How does a small helical protein grip a surface where greasy side chains sit right beside acidic ones? It has to cover the hydrocarbon without stranding a charge away from water. That was the problem posed by an FeS cluster biogenesis domain-containing protein from Priestia koreensis. Every structure and binding outcome here was computed, and none was tested by experiment.

The target sequence was: MMKVTERAANYVQALHQELGEEGFLRIRIKSECCNQYQYSFSLALSPQDGDVTEEISGITVLVNQADWRYMKDIKVDVVDGEFIVHNPHPLLSL

The starting minibinder, 86 residues long, was: GPLSPAERRRERSERIIAELVERAKKGPEDEEAARVASQMSRSELFRLSPIAQYLLEKAEAEGDPAYASDMPAMRIVIAMLEAAAQ

The predicted pose of the binder on its target:
């Protein structure tokens, strides 16, 4: 089950306030390095076909279904303005 | 009227992104845009990247003339912000 910390949810909500719109947090796998995924984050306008939608801690997270099996159990945090992802599934078990 | 704190942050963010876009429009080797991005804190880079992506998506969806002509440069700026945040 995907988790989003209160810090991460508050940060995303602050970004939405800055934009003056409700939005979505899109998370993508950007690359693989050193037995870890690297992630990319964006504030999306709307879901796209094939998105998995998760309502967590008062925000809506979007993940493409092609990535979902690798991301379904991640924990998303924000520390010092930087998104941090903990994935309990080691890359070697893919 | 006076801007809220959130509106001020948005205007600052848009101003920074617009400056980077203008420098990126001067060519694929715009070292000034890359140098400005390299002087930004990591937290600014991580914050501005998702905002720039949102602004690009919105411009594409709405056909905003201010961003429509700037879309190639905006993509360069987004890639540069992500690379600098590494």
């Amino acid at each position: 089950m995907m988790k989003v910390t209160e810090r991460a949810a508050n940060y995303v909500q602050a970004l939405h306030q800055e934009l003056g719109e409700e939005g979505f947090l899109r998370i993508r796998i950007k690359s693989e390095c050193c037995n870890q995924y690297q992630y990319s984050f964006s504030l999306a306008l709307s879901p796209q076909d094939g998105d998995v939608t998760e309502e967590i801690s008062g925000i809506t997270v979007l993940v493409n279904q092609a990535d979902w099996r690798y991301m379904k159990d991640i924990k998303v945090d924000v520390v010092d303005g930087e998104f941090i992802v903990h994935n309990p599934h080691p890359l070697l078990s893919l | 009227g006076p801007l809220s704190p959130a509106e001020r942050r948005r205007e600052r963010s848009e101003r920074i992104i617009a400056e980077l876009v203008e420098r990126a429009k001067k060519g694929p080797e715009d070292e000034e845009a890359a140098r400005v991005a390299s002087q930004m804190s990591r937290s600014e880079l991580f914050r501005l990247s998702p905002i720039a992506q949102y602004l690009l998506e919105k411009a594409e969806a709405e056909g905003d003339p201010a961003y429509a002509s700037d879309m190639p440069a905006m993509r360069i700026v987004i890639a540069m912000l992500e690379a600098a945040a590494q």

Its first and third helices met a target helix bearing Leu15, Glu18 and Leu19, while the third also reached the target's Ser42 to Leu45. Each trial was compared with the best design so far, the parent sequence.

Trial 1 was S43A/I51L. The predicted outcome was a loss of affinity. The binder's Ser43 had only grazed the target's Tyr11, Asp80 and Gly81, and Ile51 its Leu15, Glu18 and Leu19. The mutant could not be placed reliably, leaving the cause unclear.

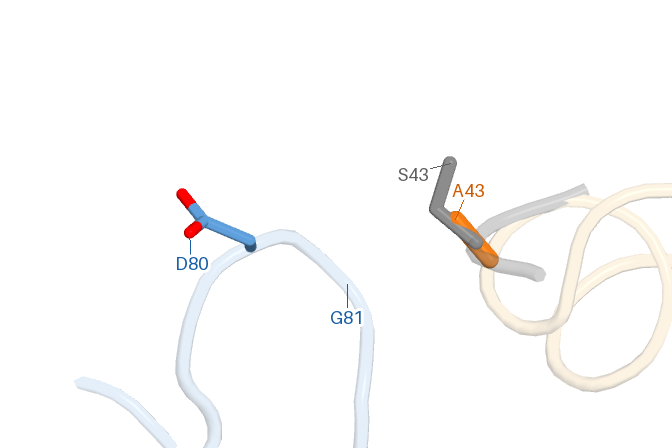
S43A near target Asp80 and Gly81, with the old side chain gray, the new one orange and target residues blue. In every panel, a dashed line is a polar contact in that particular model; a bond that most other predictions lack is treated as absent in the text.

In trial 2, the sequence containing R9H/R10N was predicted to bind more loosely. Both arginines had rested against the target's Glu18, and Arg10 had hydrogen-bonded to its Leu19 backbone. No dependable pose emerged, perhaps because the replacements lacked arginine's reach.

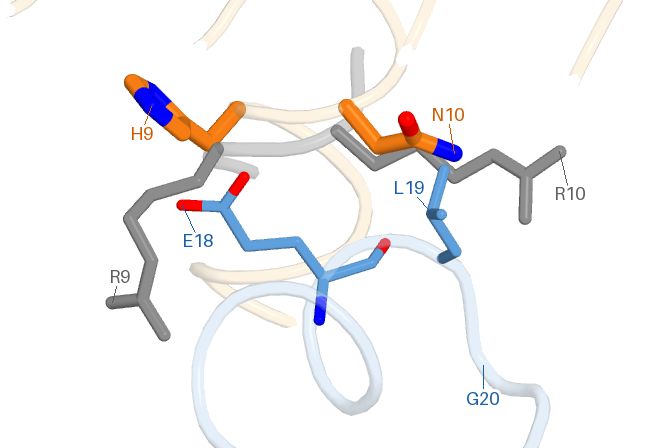
R9H/R10N beside target Glu18, Leu19 and Gly20.

For this binder, R9M/R47M in trial 3 hindered predicted binding. Arg47 had lain against the target's Leu15 and formed a salt bridge with Glu18. Methionine offered length without charge, and the binder's placement became uncertain.

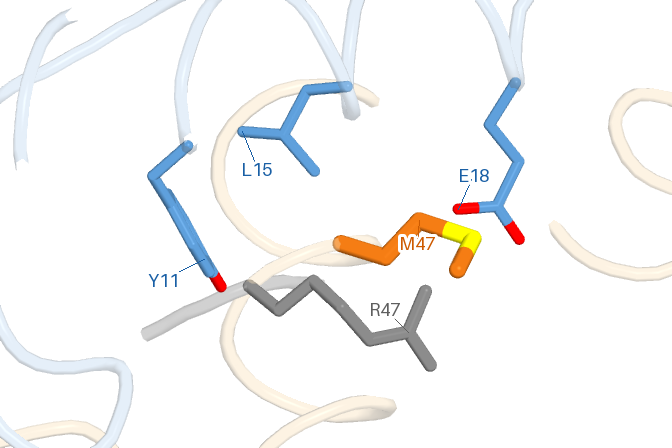
R47M with target Tyr11, Leu15 and Glu18.

The S43L/F46K change in trial 4 was about neutral for predicted binding. Lys46 added a salt bridge to the target's Glu82, which phenylalanine had simply leaned on. Leu43 merely brushed the target's Asp80, and Arg47 left its Leu15, possibly offsetting the new ion pair.

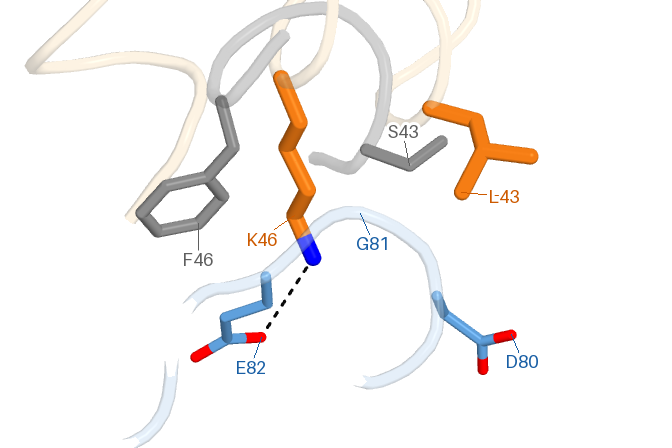
S43L/F46K near target Asp80, Gly81 and Glu82.

When trial 5 put E57D/Q86N into the binder, predicted affinity roughly held. The shorter Asp57 lost glutamate's hydrogen bond to the target's Leu45 backbone, while the terminal Asn86 found one to its Phe41 backbone. The pose also changed, complicating the comparison. The starting design remained the parent sequence.

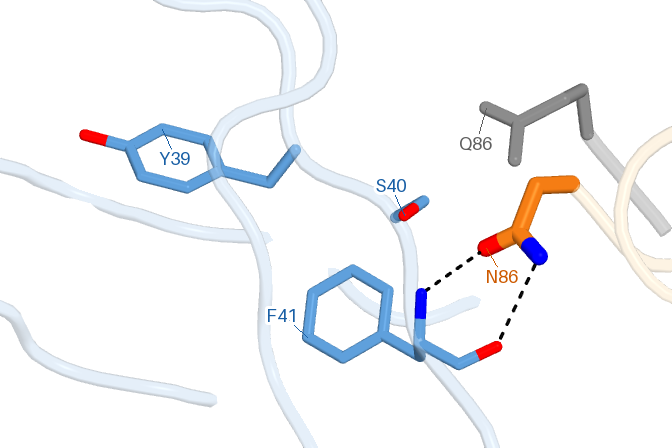
Q86N near target Tyr39, Ser40 and Phe41, with the old binder laid onto the new pose.

Trial 6 was S43A/P50L. The predicted outcome was a large gain of affinity. In the third helix, Pro50 had touched the target's Ser42; Leu50 reached Tyr11 as well, and Ala43 settled against Gly81. The binder's Phe46 moved from the target's Glu82 to Phe83, and Ile51 closed onto its Glu18 and Leu19. Better nonpolar packing probably helped, as might removing a proline from a helix, though neither mutation was tested alone. This became the parent sequence.

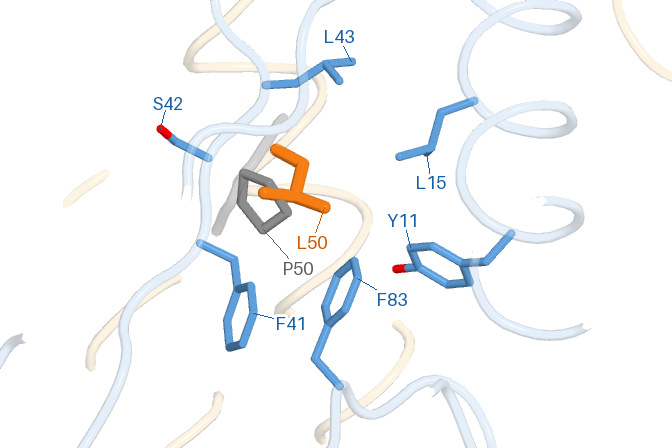
P50L among target Tyr11, Leu15, Phe41, Ser42, Leu43 and Phe83.

In trial 7, the sequence containing R9Y/A61I was predicted to bind far more loosely. Tyr9 still met the target's Glu18, but without a positive charge. Ile61 pressed on the target's Leu45, while Tyr54 and Lys58 lost packing against its Ala44 and Glu21, respectively. The extra bulk may have displaced these neighbours.

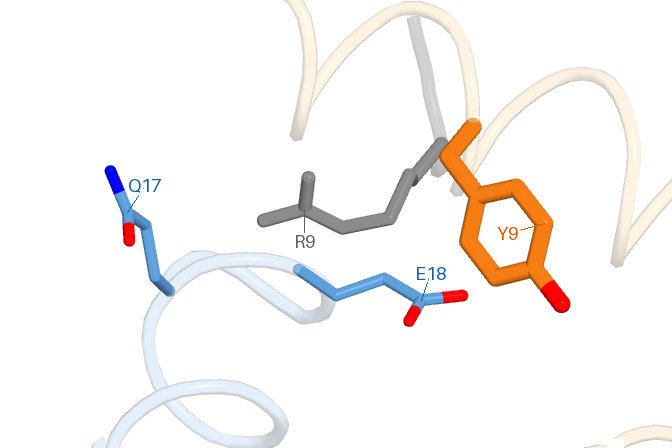
R9Y beside target Gln17 and Glu18.

S13G/Y54E, in trial 8, severely hindered predicted binding, and no credible pose remained. Ser13 had hydrogen-bonded to the target's Glu18. Tyr54 had covered its Leu19, Leu43, Ala44 and Leu45 while hydrogen-bonding to Glu21. Glycine offered no hydroxyl, and glutamate presumably suited neither the greasy patch nor the nearby acid.

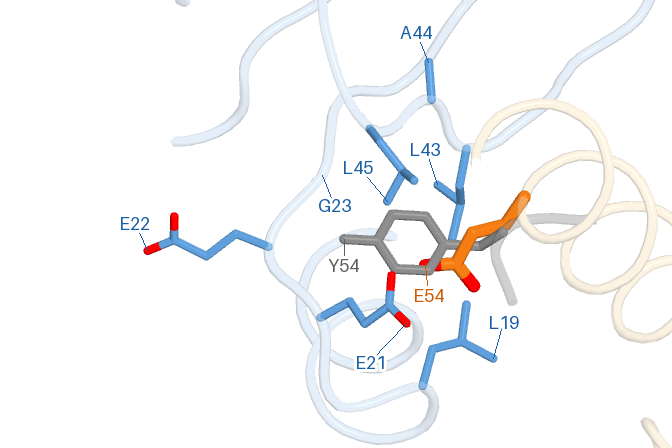
Y54E with target Leu19, Glu21, Leu43, Ala44 and Leu45.

The R10I/R47E change in trial 9 badly hurt predicted binding. Both new residues still packed against the target, but the hydrogen bond to its Leu19 backbone and the salt bridge to its Glu18 vanished. Ser13 let go of Glu18 too, and Glu47 may have repelled that carboxylate.

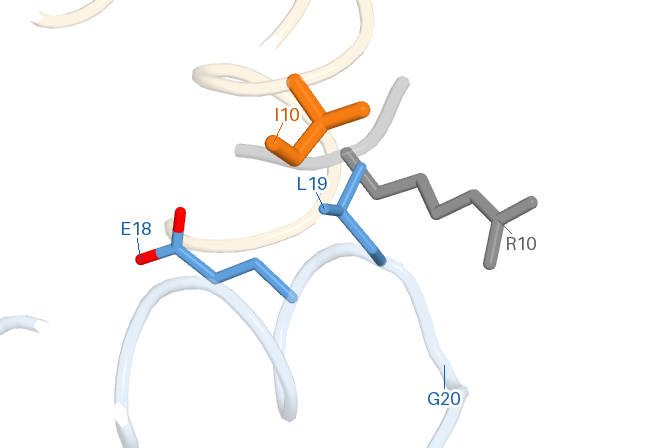
R10I beside target Glu18, Leu19 and Gly20.

With R42K/D70K in trial 10, predicted affinity stayed about level. Arg42 had only skimmed the target's Glu82, Asp70 had no lasting contact, and neither lysine engaged the target.

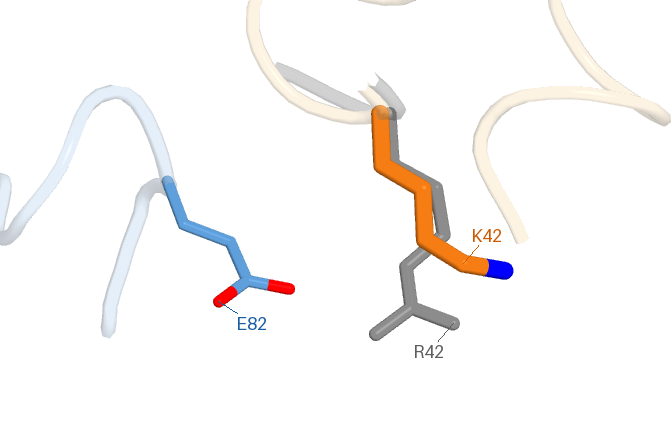
R42K near target Glu82.

Trial 11 was L50Y/I51W. The predicted outcome was a large loss of affinity. Tyr50 left the target's Tyr11, spread across residues including Leu15, Leu25 and Phe41, and hydrogen-bonded to His16. Trp51 kept the target's Glu18 and Leu19 but lost Leu15. Meanwhile the binder's Ala6, Arg10 and Ser13 all shed contacts, suggesting that the big rings levered the first helix away.

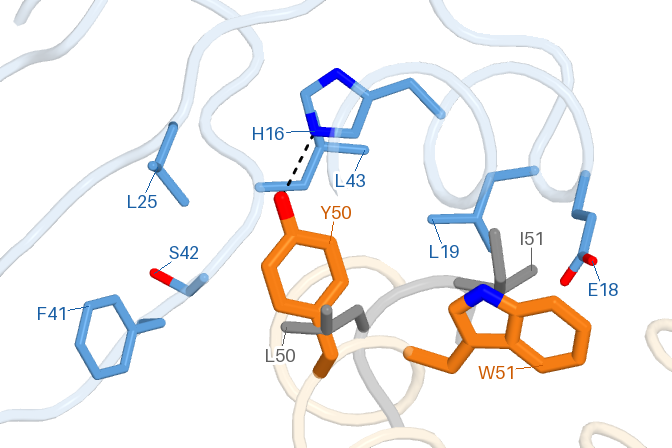
L50Y/I51W among target His16, Glu18, Leu19, Leu25, Phe41, Ser42 and Leu43.

In trial 12, the sequence containing A6G/R47L was predicted to bind much more loosely. Gly6 lost alanine's contact with the target's Gln17. Leu47 preserved packing on the target's Leu15 but could not pair with Glu18, which also lost Ser13's hydrogen bond. Hydrocarbon alone seemed a poor substitute, although glycine may also have loosened the first helix.

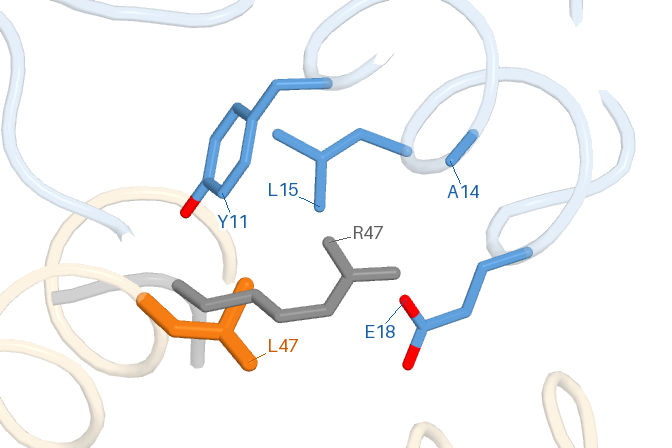
R47L with target Tyr11, Ala14, Leu15 and Glu18.

For this binder, E14D/A34K in trial 13 helped predicted binding. These positions, in the first and second helices, made no steady target contact before or after, so the contacts did not explain the gain. Both mutations entered the parent sequence.

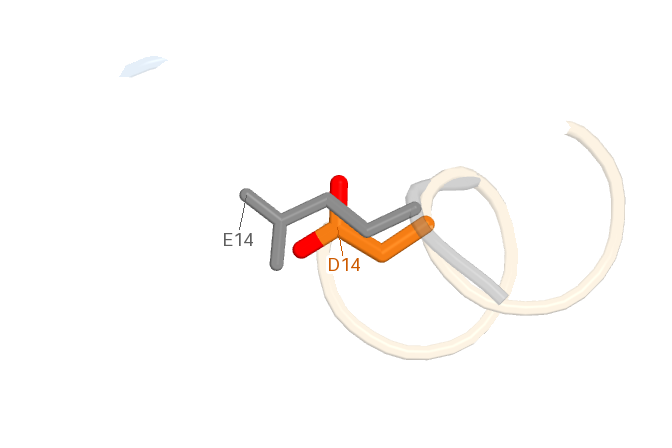
E14D, with no target residue close enough to draw.

The Q53T/L55K change in trial 14 was essentially neutral for predicted binding. Gln53 had hardly reached the target's Ser42, and Leu55 had rested on its Leu19. Neither replacement held a contact, and Arg10 lost its backbone hydrogen bond, at little apparent cost.

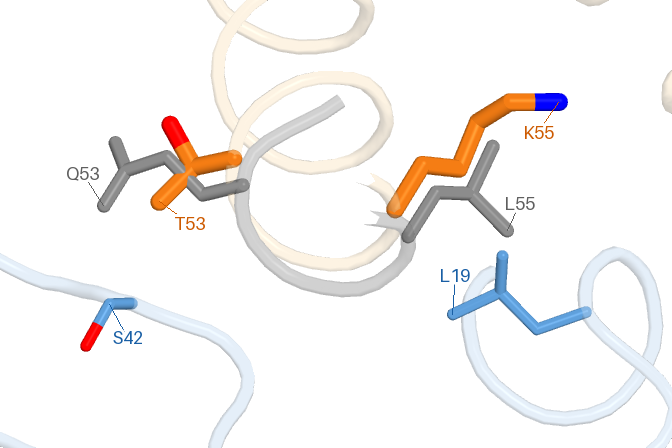
Q53T/L55K near target Leu19 and Ser42.

When trial 15 introduced S4T/L55K, predicted affinity again held. Position 4, in a loop, stayed clear of the target. The same contacts with the target's Leu19 disappeared, and Leu50 shifted from its Tyr11 and Ser42 to Leu43. Leu55 thus appeared dispensable.

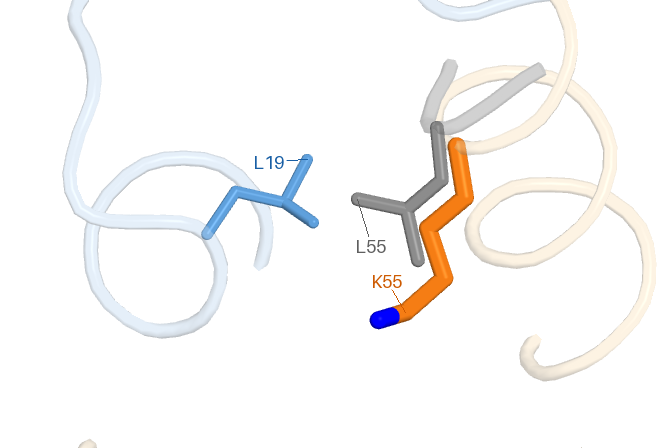
L55K beside target Leu19.

Trial 16 was A6L/K58R. The predicted outcome was a loss of affinity. Leu6 reached the target's Glu18 as well as Gln17. Arg58 kept lysine's salt bridge to the target's Glu21 but gave up Leu45, and Ile51 lost packing on Glu18 and Leu19. Larger side chains may have disturbed the fit.

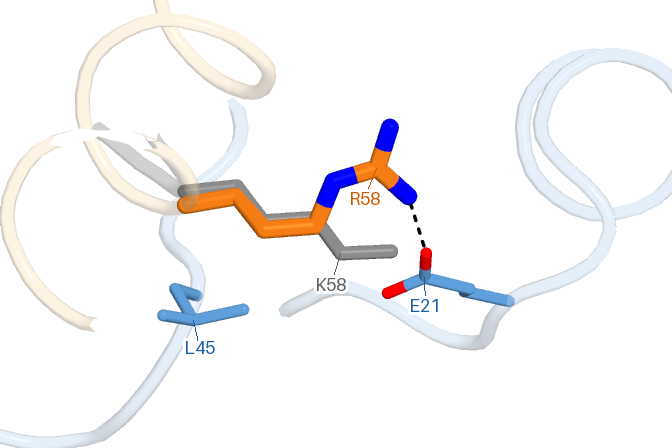
K58R with target Glu21 and Leu45.

In trial 17, the sequence containing L45A/F46L was predicted to bind about as tightly as before. The binder's position 45 stayed off the interface, and Leu46 kept phenylalanine's contact with the target's Phe83. Ile51 again lost packing, but Leu50 gained the target's Phe41 and Leu43, and Arg42 paired with its Glu82, perhaps compensating.

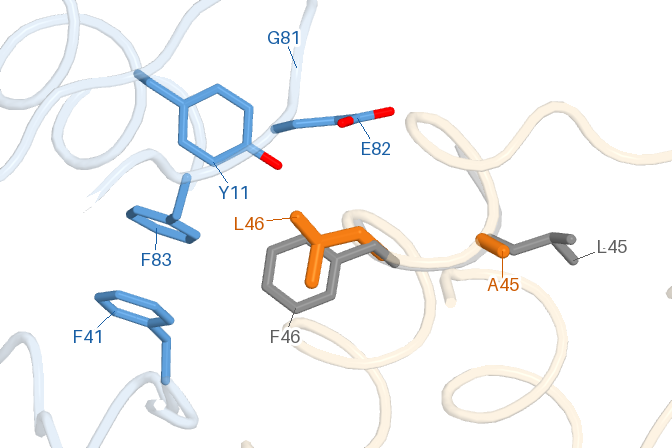
L45A/F46L near target Tyr11, Phe41, Gly81, Glu82 and Phe83.

A43Q/R47L, in trial 18, greatly hindered predicted binding. Gln43 lay against the target's Asp80 instead of Gly81, and Leu47 scarcely reached its Leu15. Arg9 took up a salt bridge with the target's Glu18, but that apparently could not make up for Arg47's, or for packing lost along the first helix.

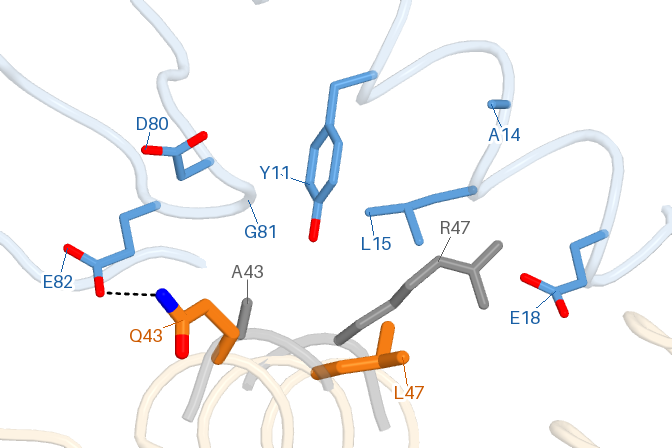
A43Q/R47L with target Tyr11, Leu15, Glu18, Asp80 and Gly81.

The best design overall came from trial 13 and carried E14D/A34K/S43A/P50L. Its interface was modelled with confidence, and its predicted binding was far better than the start's.

Its sequence was: GPLSPAERRRERSDRIIAELVERAKKGPEDEEAKRVASQMSRAELFRLSLIAQYLLEKAEAEGDPAYASDMPAMRIVIAMLEAAAQ

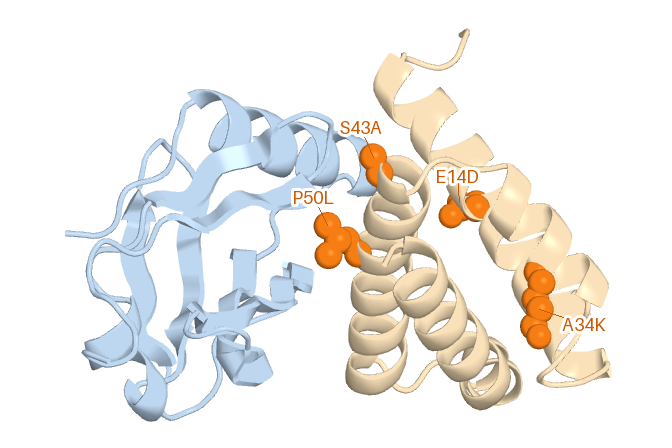
The final complex, target pale blue and binder pale orange, with side chains that differ from the start as orange spheres.

So what did this target want? Because mutations came in pairs, each preference was an inference. The predictions favored a nonpolar centre of moderate bulk: the binder's Leu50 against the target's Tyr11 and Ser42, Ile51 against Leu15 and Leu19, a small Ala43 against Gly81, and phenylalanine or leucine at 46 against Phe83.

Around that centre, they favored side chains able to pack and make polar bonds at once. The binder's Arg47 served the target's Leu15 and Glu18, supported at Glu18 by Arg9, Arg10 and Ser13. The binder's Tyr54 and Lys58 each covered the target's Leu45 while bonding to Glu21. The things to avoid were removing those arginines, placing acids opposite the target's glutamates, and crowding positions 50 and 51 with large rings.